Designing a minibinder against a bacterial RelE/ParE family toxin

The starting design was an 89-residue minibinder that lay against its target, a type II toxin-antitoxin system toxin of the RelE/ParE family, using one strand and one helix. The effects described here, like the structures behind them, come from computational prediction and may not hold for real binding.

Target sequence: MTGSMQIAFLETAQGELDGAIEYYNRERHSLGDEFLIEVLRALDRIAAFPEAWPQFSTRTRRCLLKRFPYGIIYQYSGNSILVIAVAHLHRKPDYWKRRHRV

Starting binder sequence: MLYRVTLRARVVDEETGRETTYVYEREVPREVYDRIYEAVREAAREAGALIVLPEGGEVVSKGKKPAERLAALRLFQRLVRLVRRLARQ

Computed backbone of the complex, before any changes:
């Protein structure tokens, strides 16, 4: 009955996490550690209730962090969670400039 | 030839028995793998973790209490950042 869950990050999502940690550590000592702690606590909640968070796209869901303007975008399938992005909520104006209309 | 680096952190919620495994995998050339091996070994030694190499570099971190689980995952993420940095060099 007790299940096991696997969590992995897409390489780009890992890069976003690492970059945010570095950014916040430069802003204030240990702030990046606080960011990481909140991400890890959010992932713990996601692992416990993977379908409780609102859909973000057809196949993803988004869990917002409390203290930081970031969301964890993830996919859930079977016993696996794949973190697609650790996205800053307000820093994507250039993202749509690169999108080719399909 | 590419060598696979695999890092794992396994945590268990003491109250529910729920197990979660964090996994990071990366394929790198032999010379990068050797540098990763040395760097990961040093970082894990400081934290008191046992590392099994060369089978892909596994960090076996176990944490049942909330603080222990968090410490294991922070170590895991620190090691992932180290691997990613070395793989870019």
């Amino acid at each position: 009955m007790t299940g096991s869950m696997q969590i992995a990050f897409l390489e780009t999502a890992q890069g976003e996490l690492d970059g945010a940690i570095e950014y916040y550590n430069r802003e204030r000592h240990s702030l990046g550690d606080e960011f990481l702690i909140e991400v890890l606590r959010a992932l713990d909640r996601i692992a416990a209730f993977p379908e409780a968070w609102p859909q973000f796209s057809t196949r993803t869901r988004r869990c917002l962090l409390k203290r930081f303007p970031y969301g964890i975008i993830y996919q859930y399938s079977g016993n696996s969670i794949l973190v697609i992005a650790v996205a800053h909520l307000h820093r994507k104006p250039d993202y749509w400039k690169r999108r080719h209309r399909v | 030839m590419l060598y696979r680096v695999t890092l794992r952190a396994r945590v268990v919620d003491e109250e529910t028995g729920r197990e979660t495994t964090y996994v990071y995998e990366r394929e790198v050339p032999r010379e990068v793998y050797d540098r990763i091996y040395e760097a990961v070994r040093e970082a894990a030694r400081e934290a008191g973790a046992l590392i099994v190499l060369p089978e892909g570099g596994e960090v076996v971190s176990k944490g049942k209490k909330p603080a222990e689980r968090l410490a294991a995952l922070r170590l895991f993420q620190r090691l992932v950042r180290l691997v990613r940095r070395l793989a870019r060099q």

The binder's second strand ran alongside the target's first, with binder Glu19, Thr21 and Val23 making backbone hydrogen bonds to target Met5 and Ile7. The binder's second helix covered a hydrophobic patch formed by target Leu36, Ile37 and Leu40. Around that patch, binder Arg69 formed a salt bridge with target Asp44, and binder Arg84 did so with target Glu11 and Asp18. This design was the first lead, and all substitutions below were made in the binder.

1. Carrying E68L, the binder was predicted to bind like the starting design. Position 68 lay in the second helix, but neither glutamate nor leucine made steady contact with the target, so losing the charge presumably mattered little. Glu68 was retained.

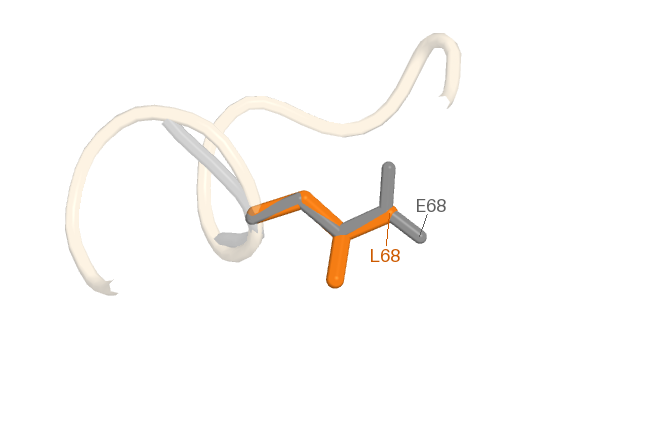
E68L with the old side chain in gray and the new one in orange; target residues, blue in the close-ups, are too distant to appear here. These views use one predicted model apiece and draw its polar contacts as dashes; only those that persist from model to model count as bonds in the text.

2. With V23Y, predicted binding held steady, and the substitution was not adopted. Tyrosine leaned against target Gln6 and kept the backbone hydrogen bond to target Ile7, just as valine had. Both residues suit a strand, and the larger ring found no new partner.

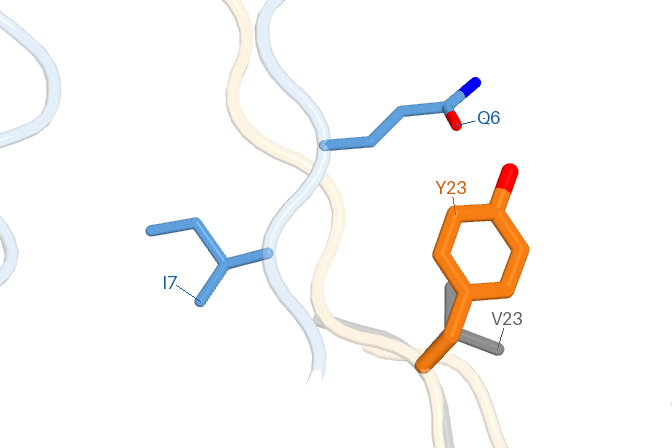
V23Y beside target Gln6 and Ile7.

3. After R84K, the binder was expected to hold the target far more loosely than the current lead did. From the second helix, Arg84 had bridged target Glu11 and Asp18 while resting against target Gln14. Lysine kept only the Asp18 salt bridge, and binder Gln77 also lost touch with target Leu36. Positive charge alone was apparently insufficient: arginine's broad guanidinium group can span carboxylates in a way that lysine's amine cannot easily match. Arg84 stayed.

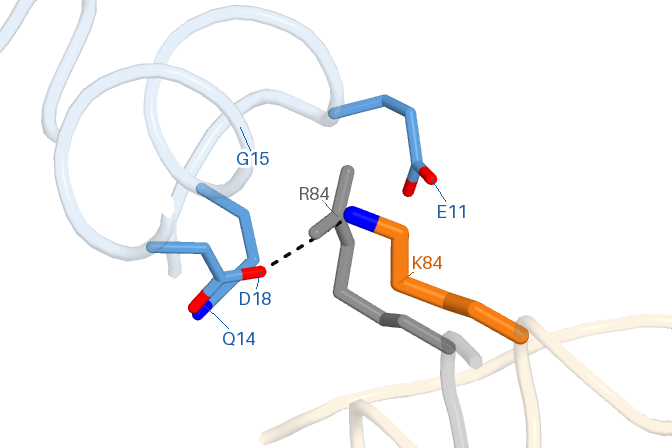
R84K with target Glu11, Gln14, Gly15 and Asp18.

4. The binder with T21E was a predicted hit comparable to the current lead. Glutamate preserved the strand's backbone pairing with target Met5 and Ile7 and added a hydrogen bond to target Gln6. Such a bond competes with water, which may explain the lack of benefit. Thr21 was kept.

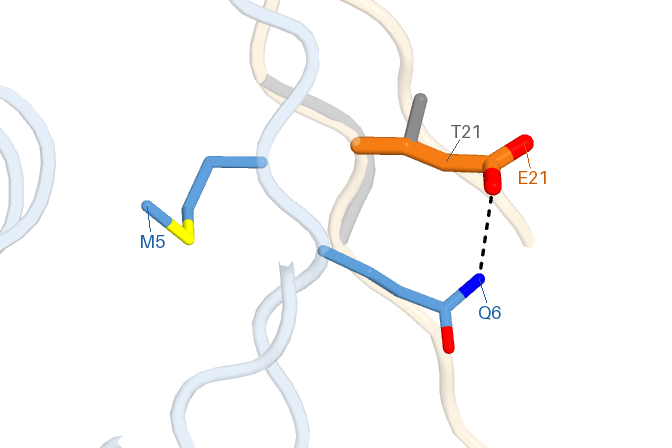
T21E near target Met5 and Gln6.

5. Carrying R84Y, the binder was predicted to bind worse than the current lead. The ring settled against target Gln14, Gly15 and Asp18, but arginine's salt bridges were gone. Binder Arg81 picked up a salt bridge to target Asp18, and binder Thr20 and Tyr24 gained contact with target Ala47 and Glu11, respectively. These gains may have softened the loss relative to lysine, but arginine remained the preferred residue.

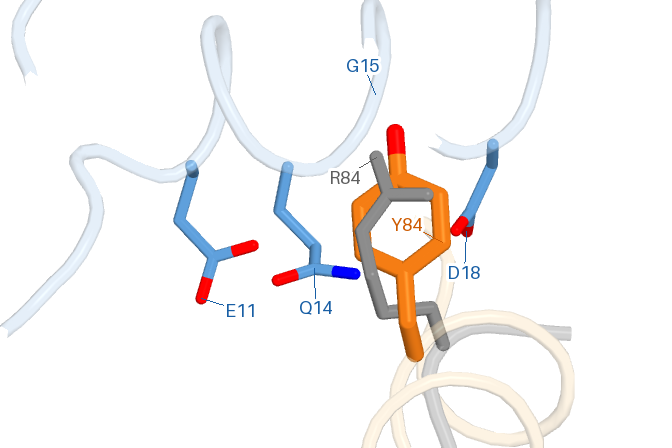
R84Y among target Glu11, Gln14, Gly15 and Asp18.

6. With V23A, R74W, V80L and R84D together, predicted binding weakened sharply, and the set was discarded. On the strand, Ala23 kept its backbone bond but lost target Gln6. On the helix, Trp74 lay against target Asp33, Leu36 and Ile37, which arginine had only grazed, and Leu80 touched target Gln14 as valine had. Asp84 replaced the salt bridges with a negative charge close to target Asp18, and binder Tyr24 lost its hydrogen bond to target Glu11. Given the earlier results at position 84, the charge reversal was the likeliest cause, although it was not isolated.

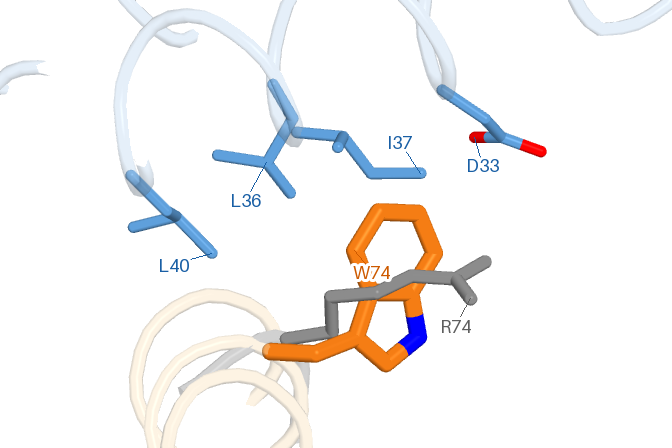
R74W facing target Asp33, Leu36, Ile37 and Leu40.

7. After Y22L, the binder's modelled grip was looser than that of the current lead. Tyr22 had extended from the strand to target Ile7 and to Leu43 on a target helix, whereas leucine reached only Ile7. The site seemed to need the ring's reach as well as hydrophobic character, and Tyr22 stayed.

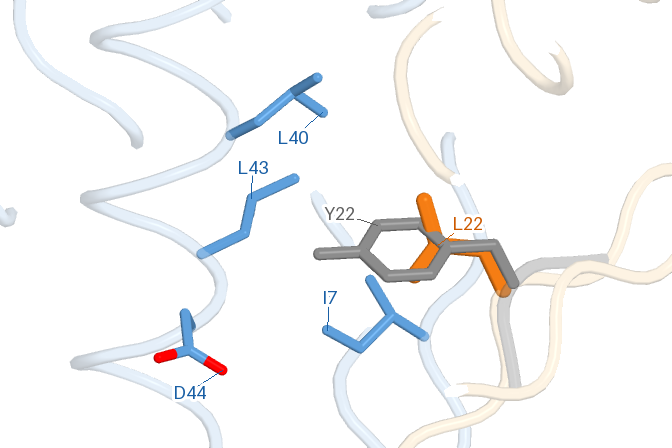
Y22L with target Ile7, Leu40, Leu43 and Asp44.

8. The binder with Q77F was computed to be about as strong a hit as the current lead. Gln77, in the second helix, had hydrogen bonded to target Gln14 and touched target Leu36. Phenylalanine gave up that bond and nestled among target Phe9, Gln14, Leu17, Leu36 and Leu40, while binder Leu70 gained contact with target Arg41. The added burial may simply have offset the lost polar interaction. The lead was unchanged.

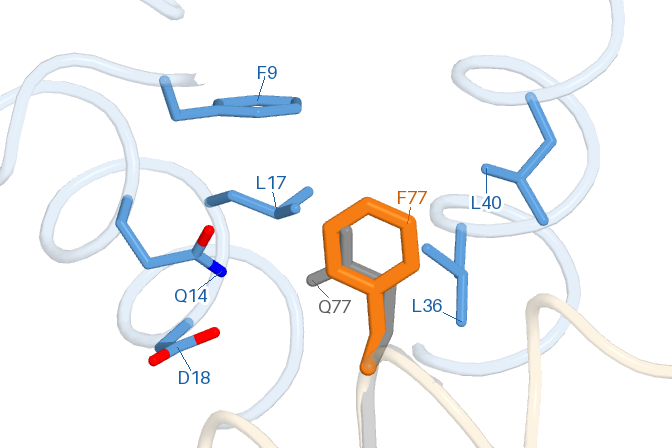
Q77F among target Phe9, Gln14, Leu17, Asp18, Leu36 and Leu40.

9. Carrying E19K, T20V, Y24Q and L70R, the binder was predicted to bind worse than the current lead. Along the strand, Lys19 lost contact with target Ser4 but extended the backbone pairing to target Gly3, and Val20 still touched target Ile7. Gln24 lost tyrosine's hydrogen bond to target Glu11. On the helix, Arg70 gave up leucine's contacts with target Ile37 and Leu40 and sat beside the like-charged target Arg41. The last two changes looked the most costly, but their effects could not be separated, and none of the four was kept.

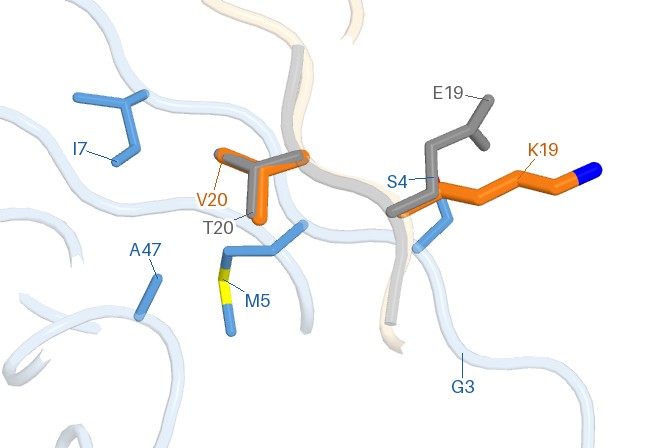
E19K and T20V alongside target Gly3, Ser4, Met5, Ile7 and Ala47.

10. With R26A, binding was expected to remain about the same. Alanine removed a salt bridge from the binder's strand to target Glu11 and made no steady contact of its own. That bridge seemed dispensable, perhaps because binder Arg84 and Tyr24 also engaged Glu11. With nothing gained, Arg26 stayed.

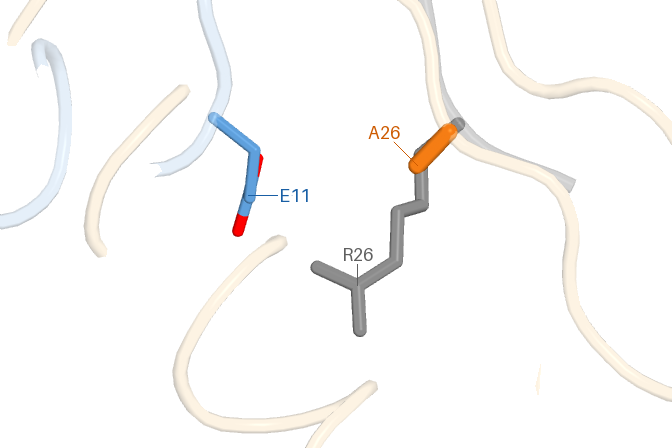
R26A opposite target Glu11.

11. After T20D, the binder was predicted to hold the target more tightly than the current lead did. Aspartate kept threonine's contact with target Ile7 and added a hydrogen bond to the backbone of target Met5, while binder Arg18 came against target Gly3. Securing this end of the strand may have outweighed the new charge's proximity to target Asp44. This variant became the current lead.

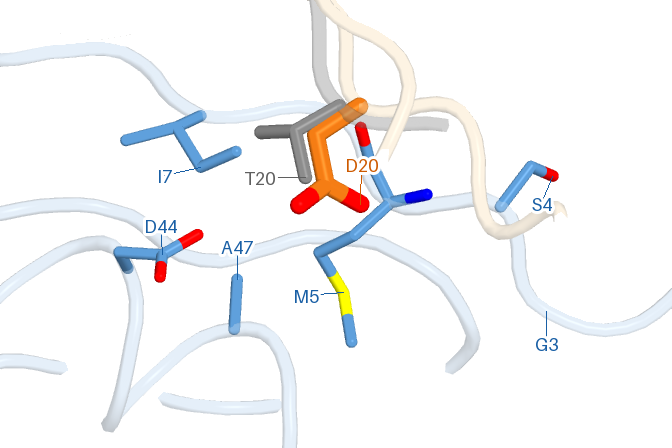
T20D with target Gly3, Ser4, Met5, Ile7, Asp44 and Ala47.

12. The binder with R18H, E19D, D20A and L70K was a weaker predicted hit than the current lead. In that lead, binder Arg18 touched target Gly3 and Ala48 and formed a salt bridge with target Asp44; histidine kept only Ala48. Asp19 added hydrogen bonds to target Ser4, but Ala20 lost the bond to target Met5 and scarcely reached Ile7. Lys70 contacted target Leu40 and Arg41, as leucine did in this lead. The losses at positions 18 and 20 offered a plausible, unproven explanation, and the set was dropped.

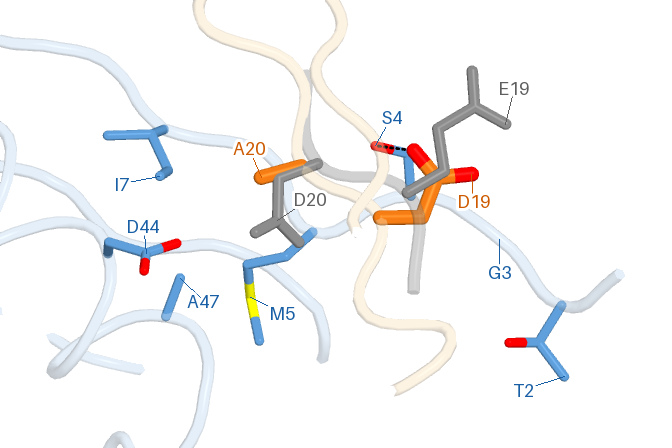
D20A and E19D near target Thr2, Gly3, Ser4, Met5, Ile7, Asp44 and Ala47.

13. Carrying E19K, L70K, R74A and Q77M, the binder was modelled as binding far worse than the current lead. Lys19 preserved the backbone bond to target Met5. Lys70 shifted from target Leu40 to Ile37, with its charge close to target Arg41, and Ala74 lost the contact with Ile37 that arginine made in this lead. Met77 traded the hydrogen bond to target Gln14 for contacts with target Phe9, Leu17 and Leu40, while keeping Leu36. Repulsion and thinner coverage of the hydrophobic patch may both have contributed. None was carried forward.

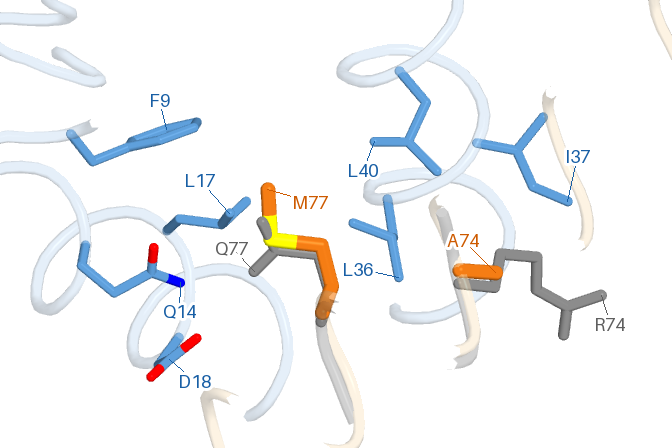
Q77M and R74A facing target Phe9, Gln14, Leu17, Asp18, Leu36, Ile37 and Leu40.

14. With L70P, predicted binding fell steeply, and the variant was set aside. Leu70 had rested against target Leu40 and Arg41, but the proline variant could not be placed reliably on the target, so its contacts were unknown. Proline lacks a backbone amide hydrogen and may have distorted the binding helix.

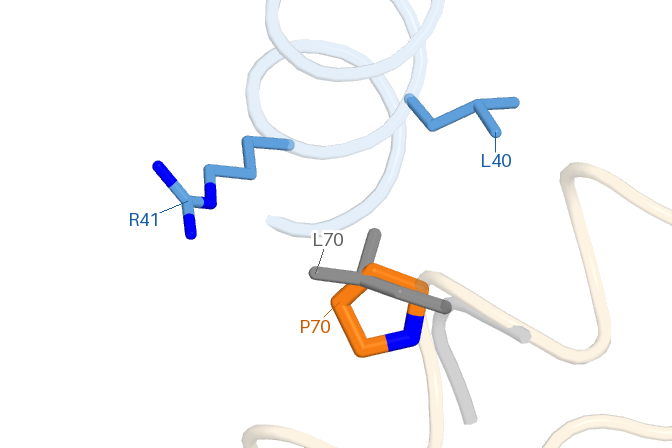
L70P, laid onto the earlier design's pose, near target Leu40 and Arg41.

15. After D20M, the binder was expected to hold on more loosely than the current lead did. Methionine lay against target Ile7, Asp44 and Ala47 and removed the like-charge pairing, and binder Tyr22 gained target Leu40. However, the hydrogen bond to target Met5 disappeared, as did binder Arg18's contact with target Gly3. Extra bulk apparently did not replace those interactions, so Asp20 stayed.

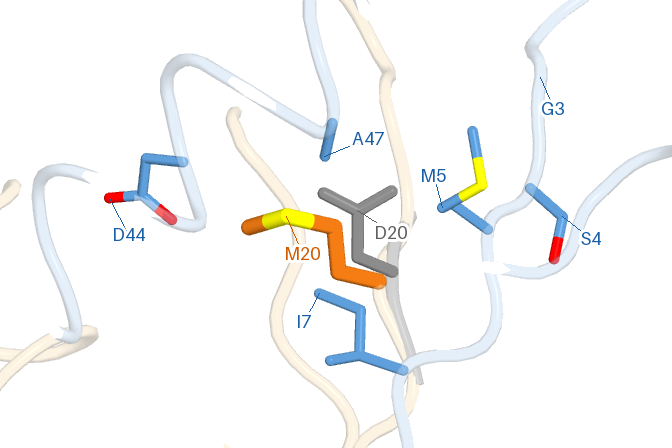
D20M with target Gly3, Ser4, Met5, Ile7, Asp44 and Ala47.

16. The binder with A47S, L70M, R74M and Q77F was a stronger predicted hit than the current lead. Binder position 47, in a loop, made no steady target contact before or after. Met70 covered target Ile37 and Leu40, where leucine had touched Leu40 and Arg41. Met74 extended arginine's Ile37 contact to target Asp33 and Leu36, and Phe77 again exchanged the Gln14 hydrogen bond for a seat among target Phe9, Gln14, Leu17, Leu36 and Leu40. A more continuous nonpolar helix face probably suited the patch, though no single substitution could be credited, and Q77F alone had been neutral in the starting design. All four passed into the new lead.

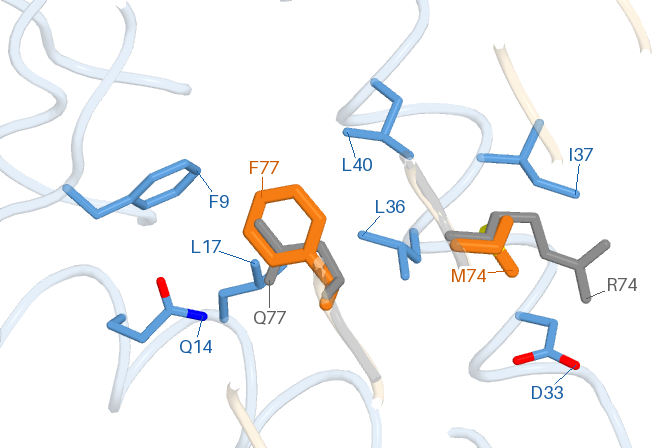
Q77F and R74M against target Phe9, Gln14, Leu17, Asp33, Leu36, Ile37 and Leu40.

17. Carrying Y22T, the binder was predicted to bind far worse than the current lead. Tyr22 now contacted target Ile7, Leu40 and Leu43, whereas threonine only brushed Ile7. Binder Arg69 also lost its salt bridge to target Asp44, and binder Arg18 lost contact with target Ala47. Together with the leucine result, this suggested that a large side chain was needed to fill the space between the target's strand and helix. Tyr22 was retained.

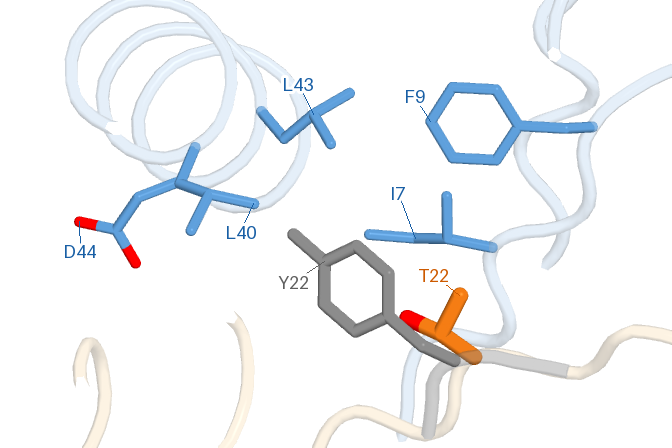
Y22T with target Ile7, Phe9, Leu40, Leu43 and Asp44.

18. With D20S, predicted binding was essentially unchanged. In the current lead, Asp20 touched target Ile7 and lay near target Asp44, but no longer showed its hydrogen bond to Met5. Serine made only glancing contacts, and binder Glu19 gained target Ser4 while losing a backbone bond to target Gly3. Relief of the repulsion may have balanced the lost contacts. Asp20 remained.

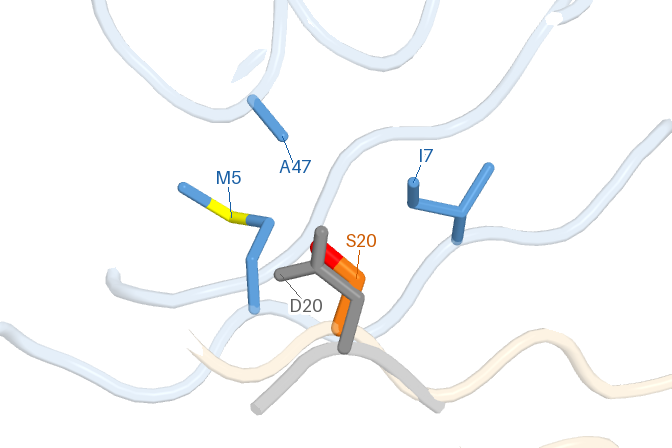
D20S near target Met5, Ile7 and Ala47.

The best design overall was variant 16, which carried T20D, A47S, L70M, R74M and Q77F. It had a confidently modelled interface and was predicted to bind better than the starting design.

Final binder sequence: MLYRVTLRARVVDEETGREDTYVYEREVPREVYDRIYEAVREAARESGALIVLPEGGEVVSKGKKPAERMAALMLFFRLVRLVRRLARQ

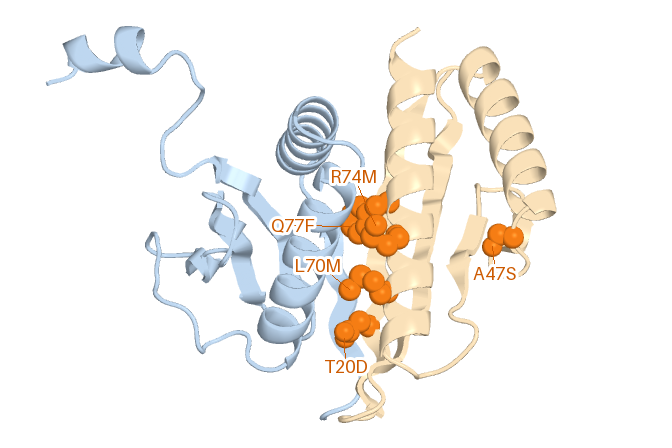
The final complex, with the target in pale blue, the binder in pale orange and side chains that differ from the start as orange spheres.

For this target, the predictions favored a strand paired through its backbone with target Gly3, Met5 and Ile7, beside a helix covering the hydrophobic patch. The clearest side-chain preferences were tyrosine at binder position 22, reaching target Ile7, Leu40 and Leu43, and arginine at 84, spanning target Glu11 and Asp18. Between the polar contacts of binder Arg69 and Arg84, the favored helix face was nonpolar, with Met70, Met74 and Phe77 introduced as a group alongside Leu73. Position 20 did best with a short polar residue, aspartate or, in the final background, serine. Positions 21, 23, 26 and 68 tolerated the substitutions tried.

The predictions argued against shrinking Tyr22, replacing Arg84 even with lysine, and placing methionine at 20 or proline at 70. Positive charge at 70, near target Arg41, also looked unfavorable, although it was only tested alongside other changes. Added contacts did not reliably improve predicted binding, particularly when they displaced an existing hydrogen bond or salt bridge.